# Designing a nanobody against PaREP6

The target is PaREP6 from the TACK group, or possibly one domain of it: MEKWKKLEEEAREIRRSEADWNFIESQPPKIRAALKFYVETGDLYVASRIADMSIEEFNDLRKRAGIPNVC

The starting nanobody, numbered sequentially along its chain: QVQLVESGGGSVQAGGSLRLSCAASGSTLSIYNMGWYRQAPGKQRELVAAILTSGSTYYADFVKGRFTISRDNAKNTVYLQMNSLKPEDTAVYYCKATRKDPYTGYPTENYWGQGTQVTVSS

A model of the two together, with the target as the first chain:
């Protein structure tokens, strides 16, 4: 297994582990989907598009959801 | 249930070092992803460092190599070695234990300590 694939898997585990799931599950469906997508991928840009937000707005939402900025 | 008790906080001058400890009781830490968080007055609590059950570690960008998280499963304790401390590091530091579902990978249990104060004078 290549080193970067393992790093991606570890980053995903950290995002999953440290996220505030009560907050995420309480969100409207589109916002919840965007946050779950970010937890799984770490892709801030695409998650912002799913949420119909600017990158800056989505980054604030990510912080409120407790999701660490690790990719 | 799991109880977490932080210790090792205190006051230091800028550039100094502190070692925080988080001792657990009620369950073995070996099955938990562990994290250190901090909260300064008027700010949201933020993740500082995490260590997975695998031993893999994460550090927030503001840490910039100054802190090291480690765990000692035999002592049921997690540490945060904090070097080159800055006034901006002043906060209450909290320990968190998170258990994941081994099938889904999503968390099922969270426990928080009550915190230890770190104060860094300029």
């Amino acid at each position: 297994m290549e080193k970067w694939k393992k790093l991606e898997e570890e980053a995903r585990e950290i995002r999953r582990s440290e996220a505030d799931w009560n907050f995420i599950e309480s969100q409207p469906p589109k916002i919840r989907a965007a946050l779950k997508f970010y937890v799984e991928t770490g892709d801030l840009y695409v998650a912002s598009r799913i949420a119909d937000m600017s990158i800056e707005e989505f980054n604030d939402l990510r912080k409120r959801a407790g999701i660490p900025n690790v990719c | 249930q799991v109880q977490l008790v932080e210790s090792g906080g205190g006051s230091v001058q800028a550039g100094g070092s502190l070692r925080l400890s988080c001792a657990a009781s009620g369950s073995t830490l070996s099955i938990y992803n562990m994290g250190w968080y901090r909260q300064a007055p008027g700010k949201q609590r933020e993740l500082v460092a995490a260590i997975l059950t695998s031993g893999s570690t994460y550090y927030a960008d503001f840490v910039k190599g100054r802190f090291t998280i480690s765990r000692d499963n035999a002592k049921n304790t997690v540490y945060l070695q904090m070097n080159s401390l800055k006034p901006e590091d002043t906060a209450v530091y909290y320990c968190k234990a998170t258990r994941k579902d081994p099938y889904t990978g999503y968390p099922t249990e969270n426990y928080w300590g009550q915190g230890t104060q770190v104060t860094v004078s300029s």

All structures and binding effects here are model predictions, and experiments might show something different.

## The CDR2 turn and CDR3

What does Ser54→Thr do in the nanobody's CDR2?

Computed binding stays about level. Ser54 has no steady contact with the target, and threonine, with its extra methyl group, only grazes the target's Glu10. The starting design remains the current lead.

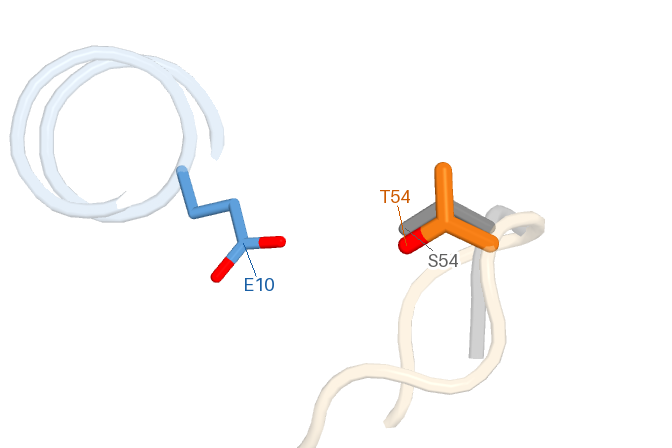
Ser54→Thr beside the target's Glu10, with the old side chain in gray, the new one in orange and target residues in blue. Here and below, any dashes link polar atoms that lie close in one sampled model; only those that persist from model to model count as bonds in the text.

How does the design fare with Lys96→Tyr in CDR3?

Computed binding goes down sharply. Lys96 forms a salt bridge with the target's Glu18, and with tyrosine there the model cannot place the nanobody reliably. A neutral ring cannot reproduce that charge pairing, which probably helps anchor the loop.

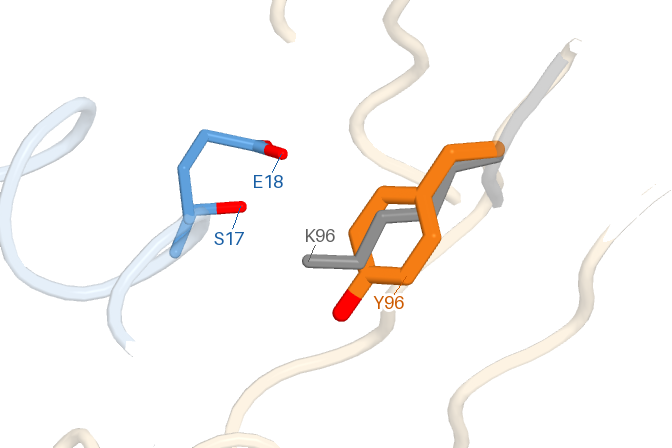
Lys96→Tyr laid onto the earlier design's pose, with the target's Ser17 and Glu18.

What follows from Lys100→His, further along CDR3?

The replacement is predicted to be very damaging. Lys100 lies against the target's Glu13 and forms a salt bridge with it, whereas the histidine design has no dependable docked structure. Histidine is shorter and mostly uncharged at neutral pH, so it may lack both the reach and the charge.

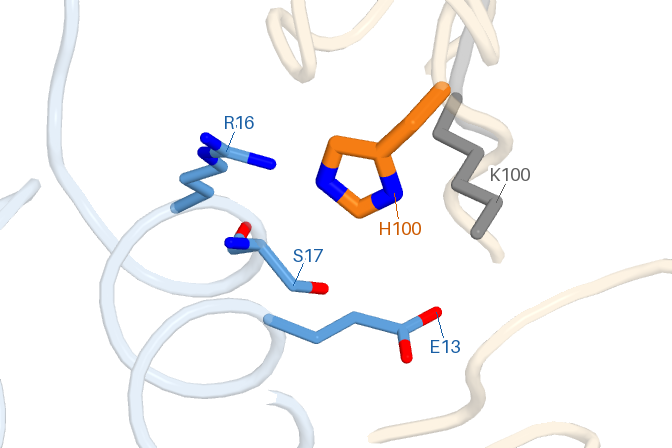
Lys100→His with the target's Glu13, Arg16 and Ser17.

And Lys100→Arg at the same position?

This is also predicted to diminish binding greatly, leaving the complex uncertain. Arginine could in principle pair with the target's Glu13 as lysine does, so positive charge alone seems insufficient. Its broad, flat tip may fit poorly where lysine's compact amino group sits.

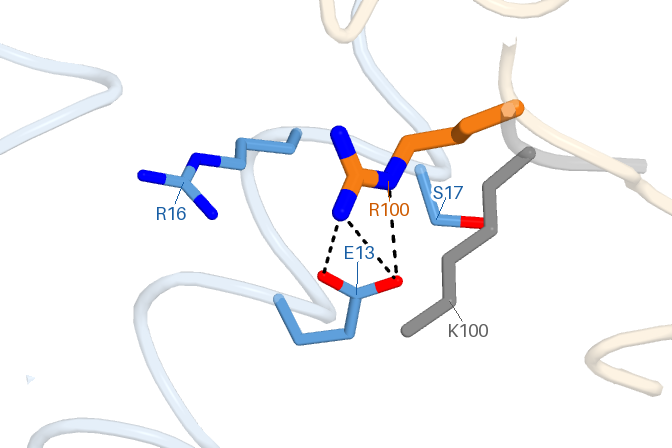
Lys100→Arg with the target's Glu13, Arg16 and Ser17.

What is the effect of Thr98→His in CDR3?

There is a large fall in computed binding. Thr98 rests against the target's Ser17, and no convincing arrangement emerges with histidine. Two small side chains meeting on a helix surface may leave too little space for a ring.

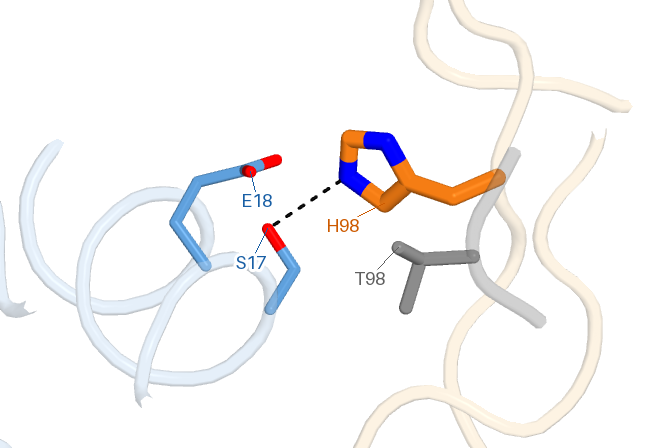
Thr98→His with the target's Ser17 and Glu18.

How does Pro107→Asp affect the nanobody?

It is predicted to be severely damaging. Pro107, in CDR3, nestles against the target's Arg16 and Trp21, but the aspartate design cannot be docked with confidence. Although aspartate might pair with an arginine, it gives up proline's nonpolar ring and backbone rigidity, either of which could matter here.

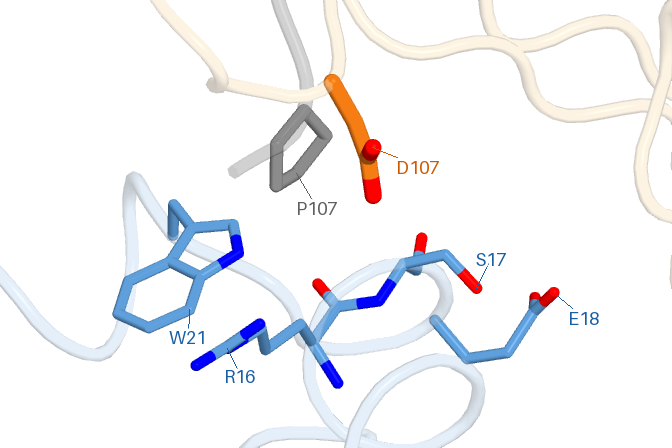
Pro107→Asp with the target's Arg16, Ser17, Glu18 and Trp21.

## The loops around the target's first helix

What happens with Leu52→Met in CDR2?

Computed binding drops steeply. Leu52 sits against the target's Glu10, Glu13 and Ile14, while methionine leaves the nanobody's position unresolved. Both are hydrophobic, so shape is the likelier cause: a long, flexible, unbranched chain may fill this spot less well than a compact, branched one.

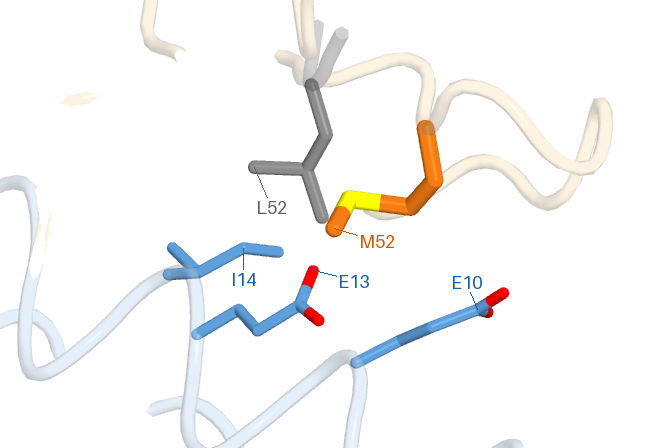
Leu52→Met with the target's Glu10, Glu13 and Ile14.

Where does Tyr106→Asn in CDR3 leave the design?

Predicted binding ends up far below that of the current lead. Tyr106 lies against the target's Arg16 and Trp21 and hydrogen-bonds to its Glu40. Asparagine yields no trustworthy complex, perhaps because its short amide cannot replace the broad face of a ring.

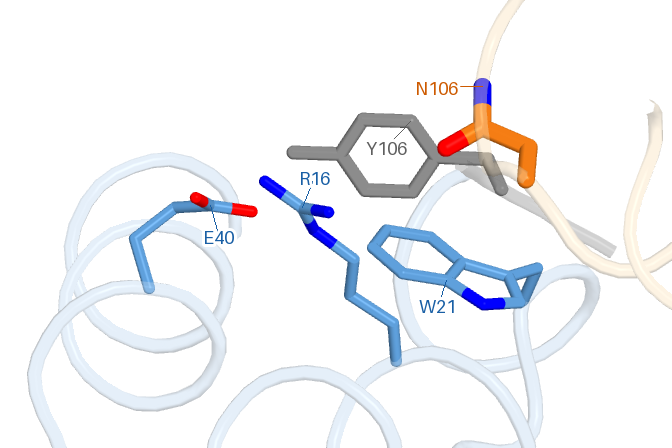
Tyr106→Asn with the target's Arg16, Trp21 and Glu40.

What about Lys100→Tyr?

Computed binding again goes down heavily, and the model settles on no clear binding mode. Tyrosine cannot make lysine's salt bridge to the target's Glu13. Taken with histidine and arginine, this suggests that the site needs both a positive charge and a slender side chain.

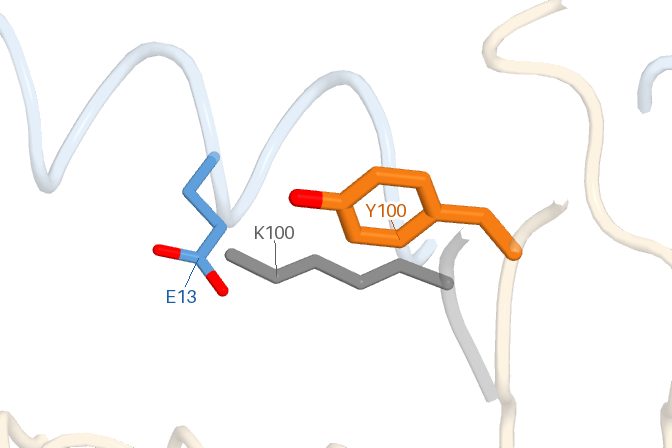
Lys100→Tyr laid onto the earlier design's pose, with the target's Glu13.

What comes of Ser56→Gly in CDR2?

The replacement is predicted to boost binding greatly, and this design becomes the current lead. Ser56 presses against the target's Glu10 and hydrogen-bonds to it. Glycine makes only faint contact, but the nanobody's Ser54 now forms a hydrogen bond to Glu10 instead. The loop may settle into a more favorable position without Ser56, though this exchange of partners does not fully explain so large a gain.

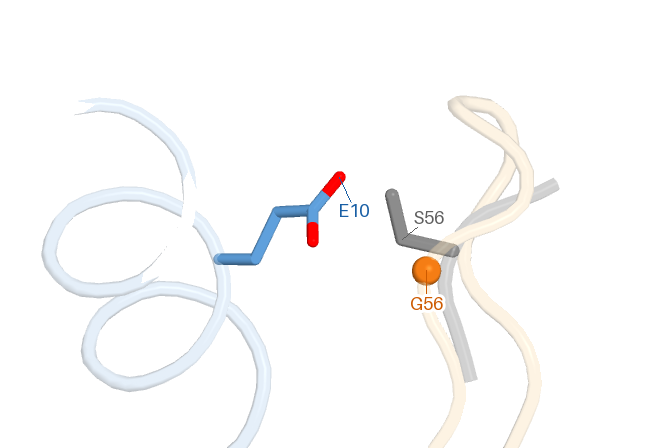
Ser56→Gly with the target's Glu10.

Does Tyr103→Arg in CDR3 make a difference?

It is predicted to be tolerated, with essentially no change from the current lead, and is not carried forward. Neither tyrosine nor arginine keeps a steady contact with the target. An added positive charge seems to offer little without a partner in reach.

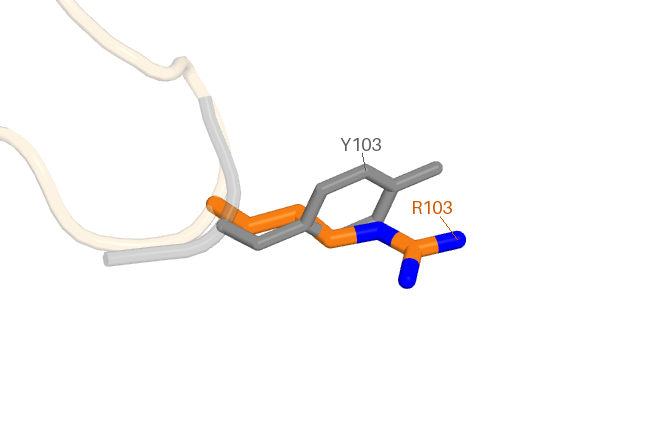
Tyr103→Arg, with no target residue close enough to be drawn.

How does the current lead respond to Thr98→Leu?

Its computed binding goes down a long way. Threonine's contact with the target's Ser17 gives way to an unreliable model of the complex. Leucine and histidine differ in chemistry, but both are larger than threonine and lack its hydroxyl, so crowding or the loss of that group could explain both results.

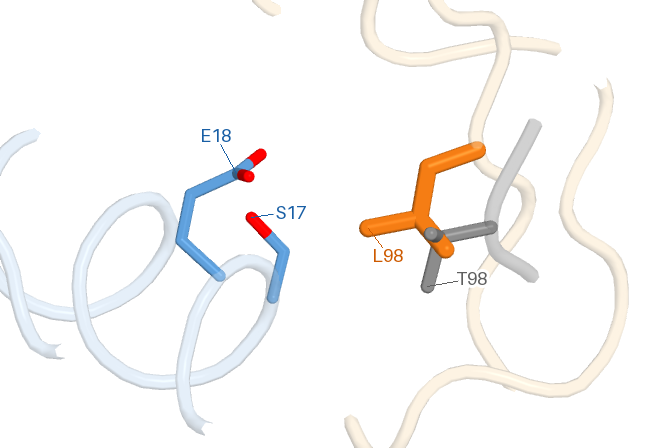
Thr98→Leu with the target's Ser17 and Glu18.

## CDR2 against the target's Glu10

What does Leu52→Ile bring?

Computed binding goes up, and the design takes over as the current lead, keeping Gly56. Isoleucine touches the same target residues as leucine: Glu10, Glu13 and Ile14. Elsewhere, the nanobody's Asn33 comes to rest against the target's Ser17, and its Ala50 against the target's Glu18. Moving the branch nearer the backbone may seat the nanobody more snugly, consistent with the poor result for unbranched methionine.

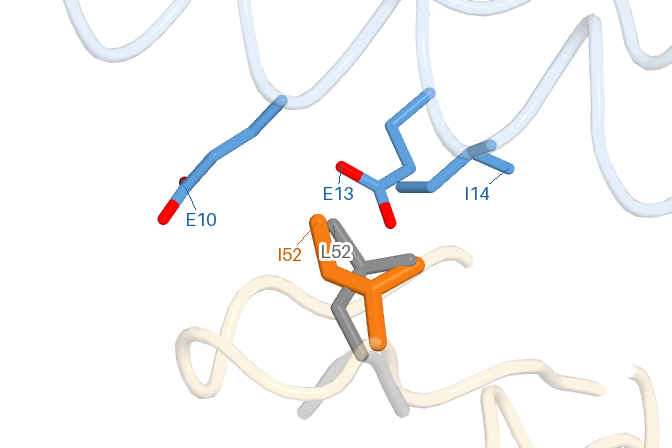
Leu52→Ile with the target's Glu10, Glu13 and Ile14.

What is the outcome of Gly56→Arg?

It is predicted to be advantageous, so the current lead now carries Leu52→Ile + Ser56→Arg relative to the start. Gly56 only brushes the target's Glu10 and Ile14. Arginine lies along the target's Glu10 and Ala11, forms a salt bridge with Glu10 and hydrogen-bonds to the backbone of its Leu7. These gains appear to outweigh the loss of a hydrogen bond between the nanobody's Asn33 and the target's Ser17. Glycine's earlier advantage therefore need not mean that the site requires a small residue.

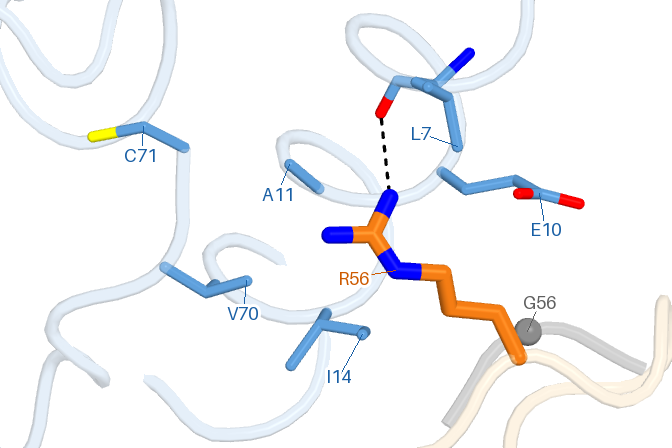
Gly56→Arg with the target's Leu7, Glu10, Ala11, Ile14, Val70 and Cys71.

## The target's Trp21 patch and acidic face

How does Tyr106→Ser compare with the current lead?

It is predicted to diminish binding. Tyrosine reaches the target's Arg16, Trp21 and Glu40, whereas serine holds no lasting contact with the target. Serine keeps a hydroxyl, but without the ring it is presumably too short to reach this patch.

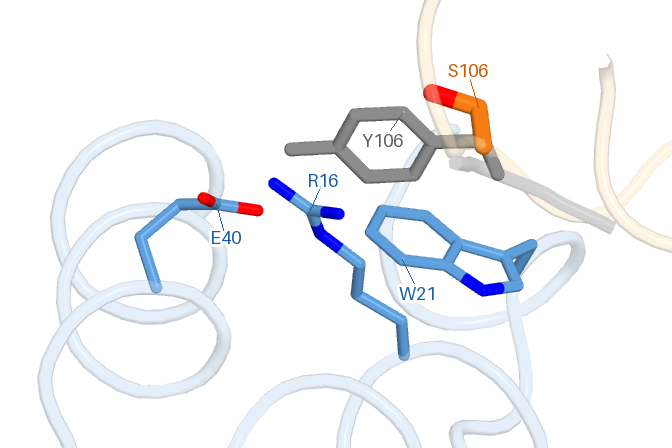
Tyr106→Ser with the target's Arg16, Trp21 and Glu40.

And how does Tyr106→His compare?

Computed binding is about the same, and the current lead keeps its tyrosine. Histidine still lies against the target's Arg16 but loses the contacts with its Trp21 and Glu40. Meanwhile, the backbone of the nanobody's Gly105 gains a hydrogen bond to that arginine. A flat ring against Arg16, helped by the new bond, may be enough to hold the loop in place.

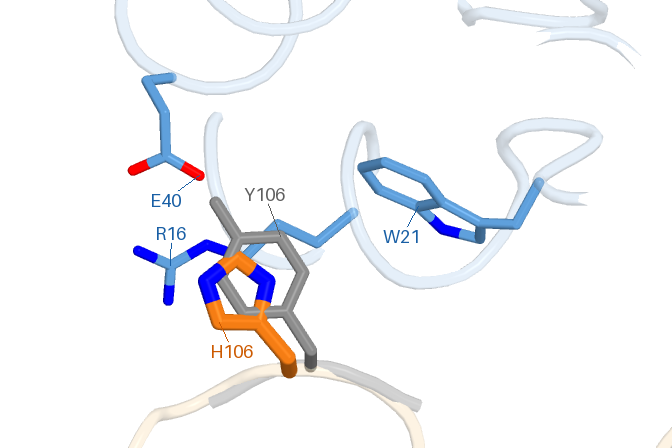
Tyr106→His with the target's Arg16, Trp21 and Glu40.

What does Asn33→Asp do in CDR1?

This replacement is predicted to be highly damaging. Asn33 hydrogen-bonds to the target's Glu13 and touches its Ser17, and with aspartate the docking becomes uncertain. The shape hardly changes, but a hydrogen-bond donor turns into a negative charge next to a glutamate, so repulsion is a likely cause.

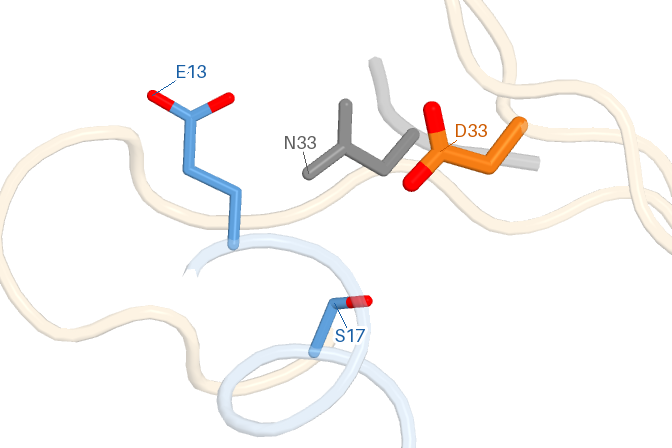
Asn33→Asp with the target's Glu13 and Ser17.

What results from Tyr106→Lys?

Computed binding goes down. Lysine keeps contact with the target's Trp21 and finds a salt bridge with its Glu25, but it loses tyrosine's contacts with Arg16 and Glu40 and comes close to the target's positively charged Lys36. The nanobody also gains a hydrogen bond from Asn33 and a contact from Pro107, both to the target's Ser17. These additions apparently cannot offset the missing ring and the nearby like charge.

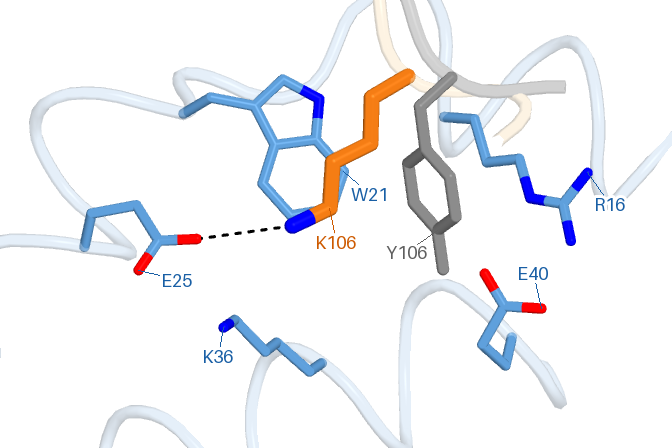
Tyr106→Lys with the target's Arg16, Trp21, Glu25, Lys36 and Glu40.

How does Arg56→Trp turn out?

Predicted binding falls a great deal, and the model offers no credible placement for the nanobody. Tryptophan cannot keep arginine's salt bridge to the target's Glu10 and may also miss the bond to its Leu7 backbone. Since glycine does well without either, the rigid bulk of tryptophan is probably part of the problem.

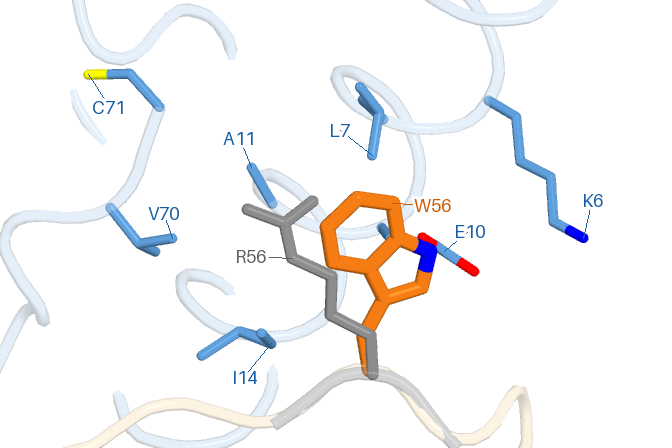
Arg56→Trp laid onto the earlier design's pose, with the target's Lys6, Leu7, Glu10, Ala11, Ile14, Val70 and Cys71.

## The interface as a whole

The best design overall carries Leu52→Ile + Ser56→Arg. Its computed binding is far above that of the starting nanobody, and its interface is modelled with confidence.

Its sequence is: QVQLVESGGGSVQAGGSLRLSCAASGSTLSIYNMGWYRQAPGKQRELVAAIITSGRTYYADFVKGRFTISRDNAKNTVYLQMNSLKPEDTAVYYCKATRKDPYTGYPTENYWGQGTQVTVSS

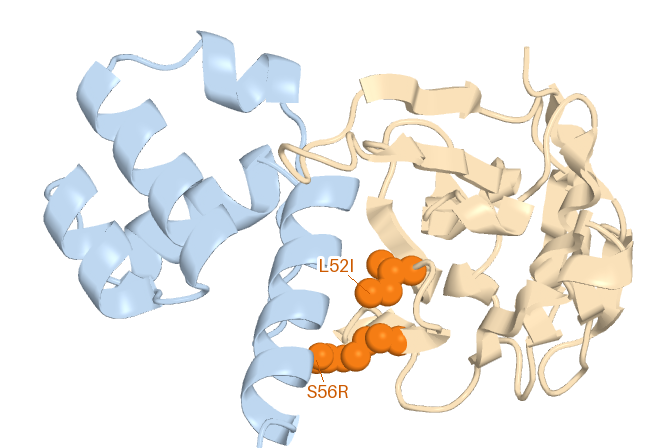
The whole final complex, with the target in pale blue, the nanobody in pale orange and the side chains that differ from the start as orange spheres.

The predictions favor a binder that meets the target's glutamates with well-placed positive charges: Arg56 for Glu10, Lys100 for Glu13 and Lys96 for Glu18. Hydrogen-bond donors support these pairs, with the nanobody's Ser54 reaching Glu10, Asn33 reaching Glu13 and Tyr37 reaching Glu18.

Close packing is favored as well. The nanobody's position 52 suits a branched hydrophobic residue, preferably isoleucine, beside the target's Ile14, and position 98 suits a small threonine against the target's Ser17. The target's Arg16 and Trp21 patch is best served by a tyrosine or histidine ring at 106 and proline at 107. The nanobody's Leu47 and Tyr58 cover the target's loop around Pro68, though no design tests them or Tyr37.

On the nanobody, the predictions argue against aspartate at 33 or 107, methionine at 52, tryptophan at 56, larger residues at 98 and losing the ring at 106. They also favor leaving the lysines at 96 and 100 in place, since at 100 even arginine is predicted to diminish binding greatly.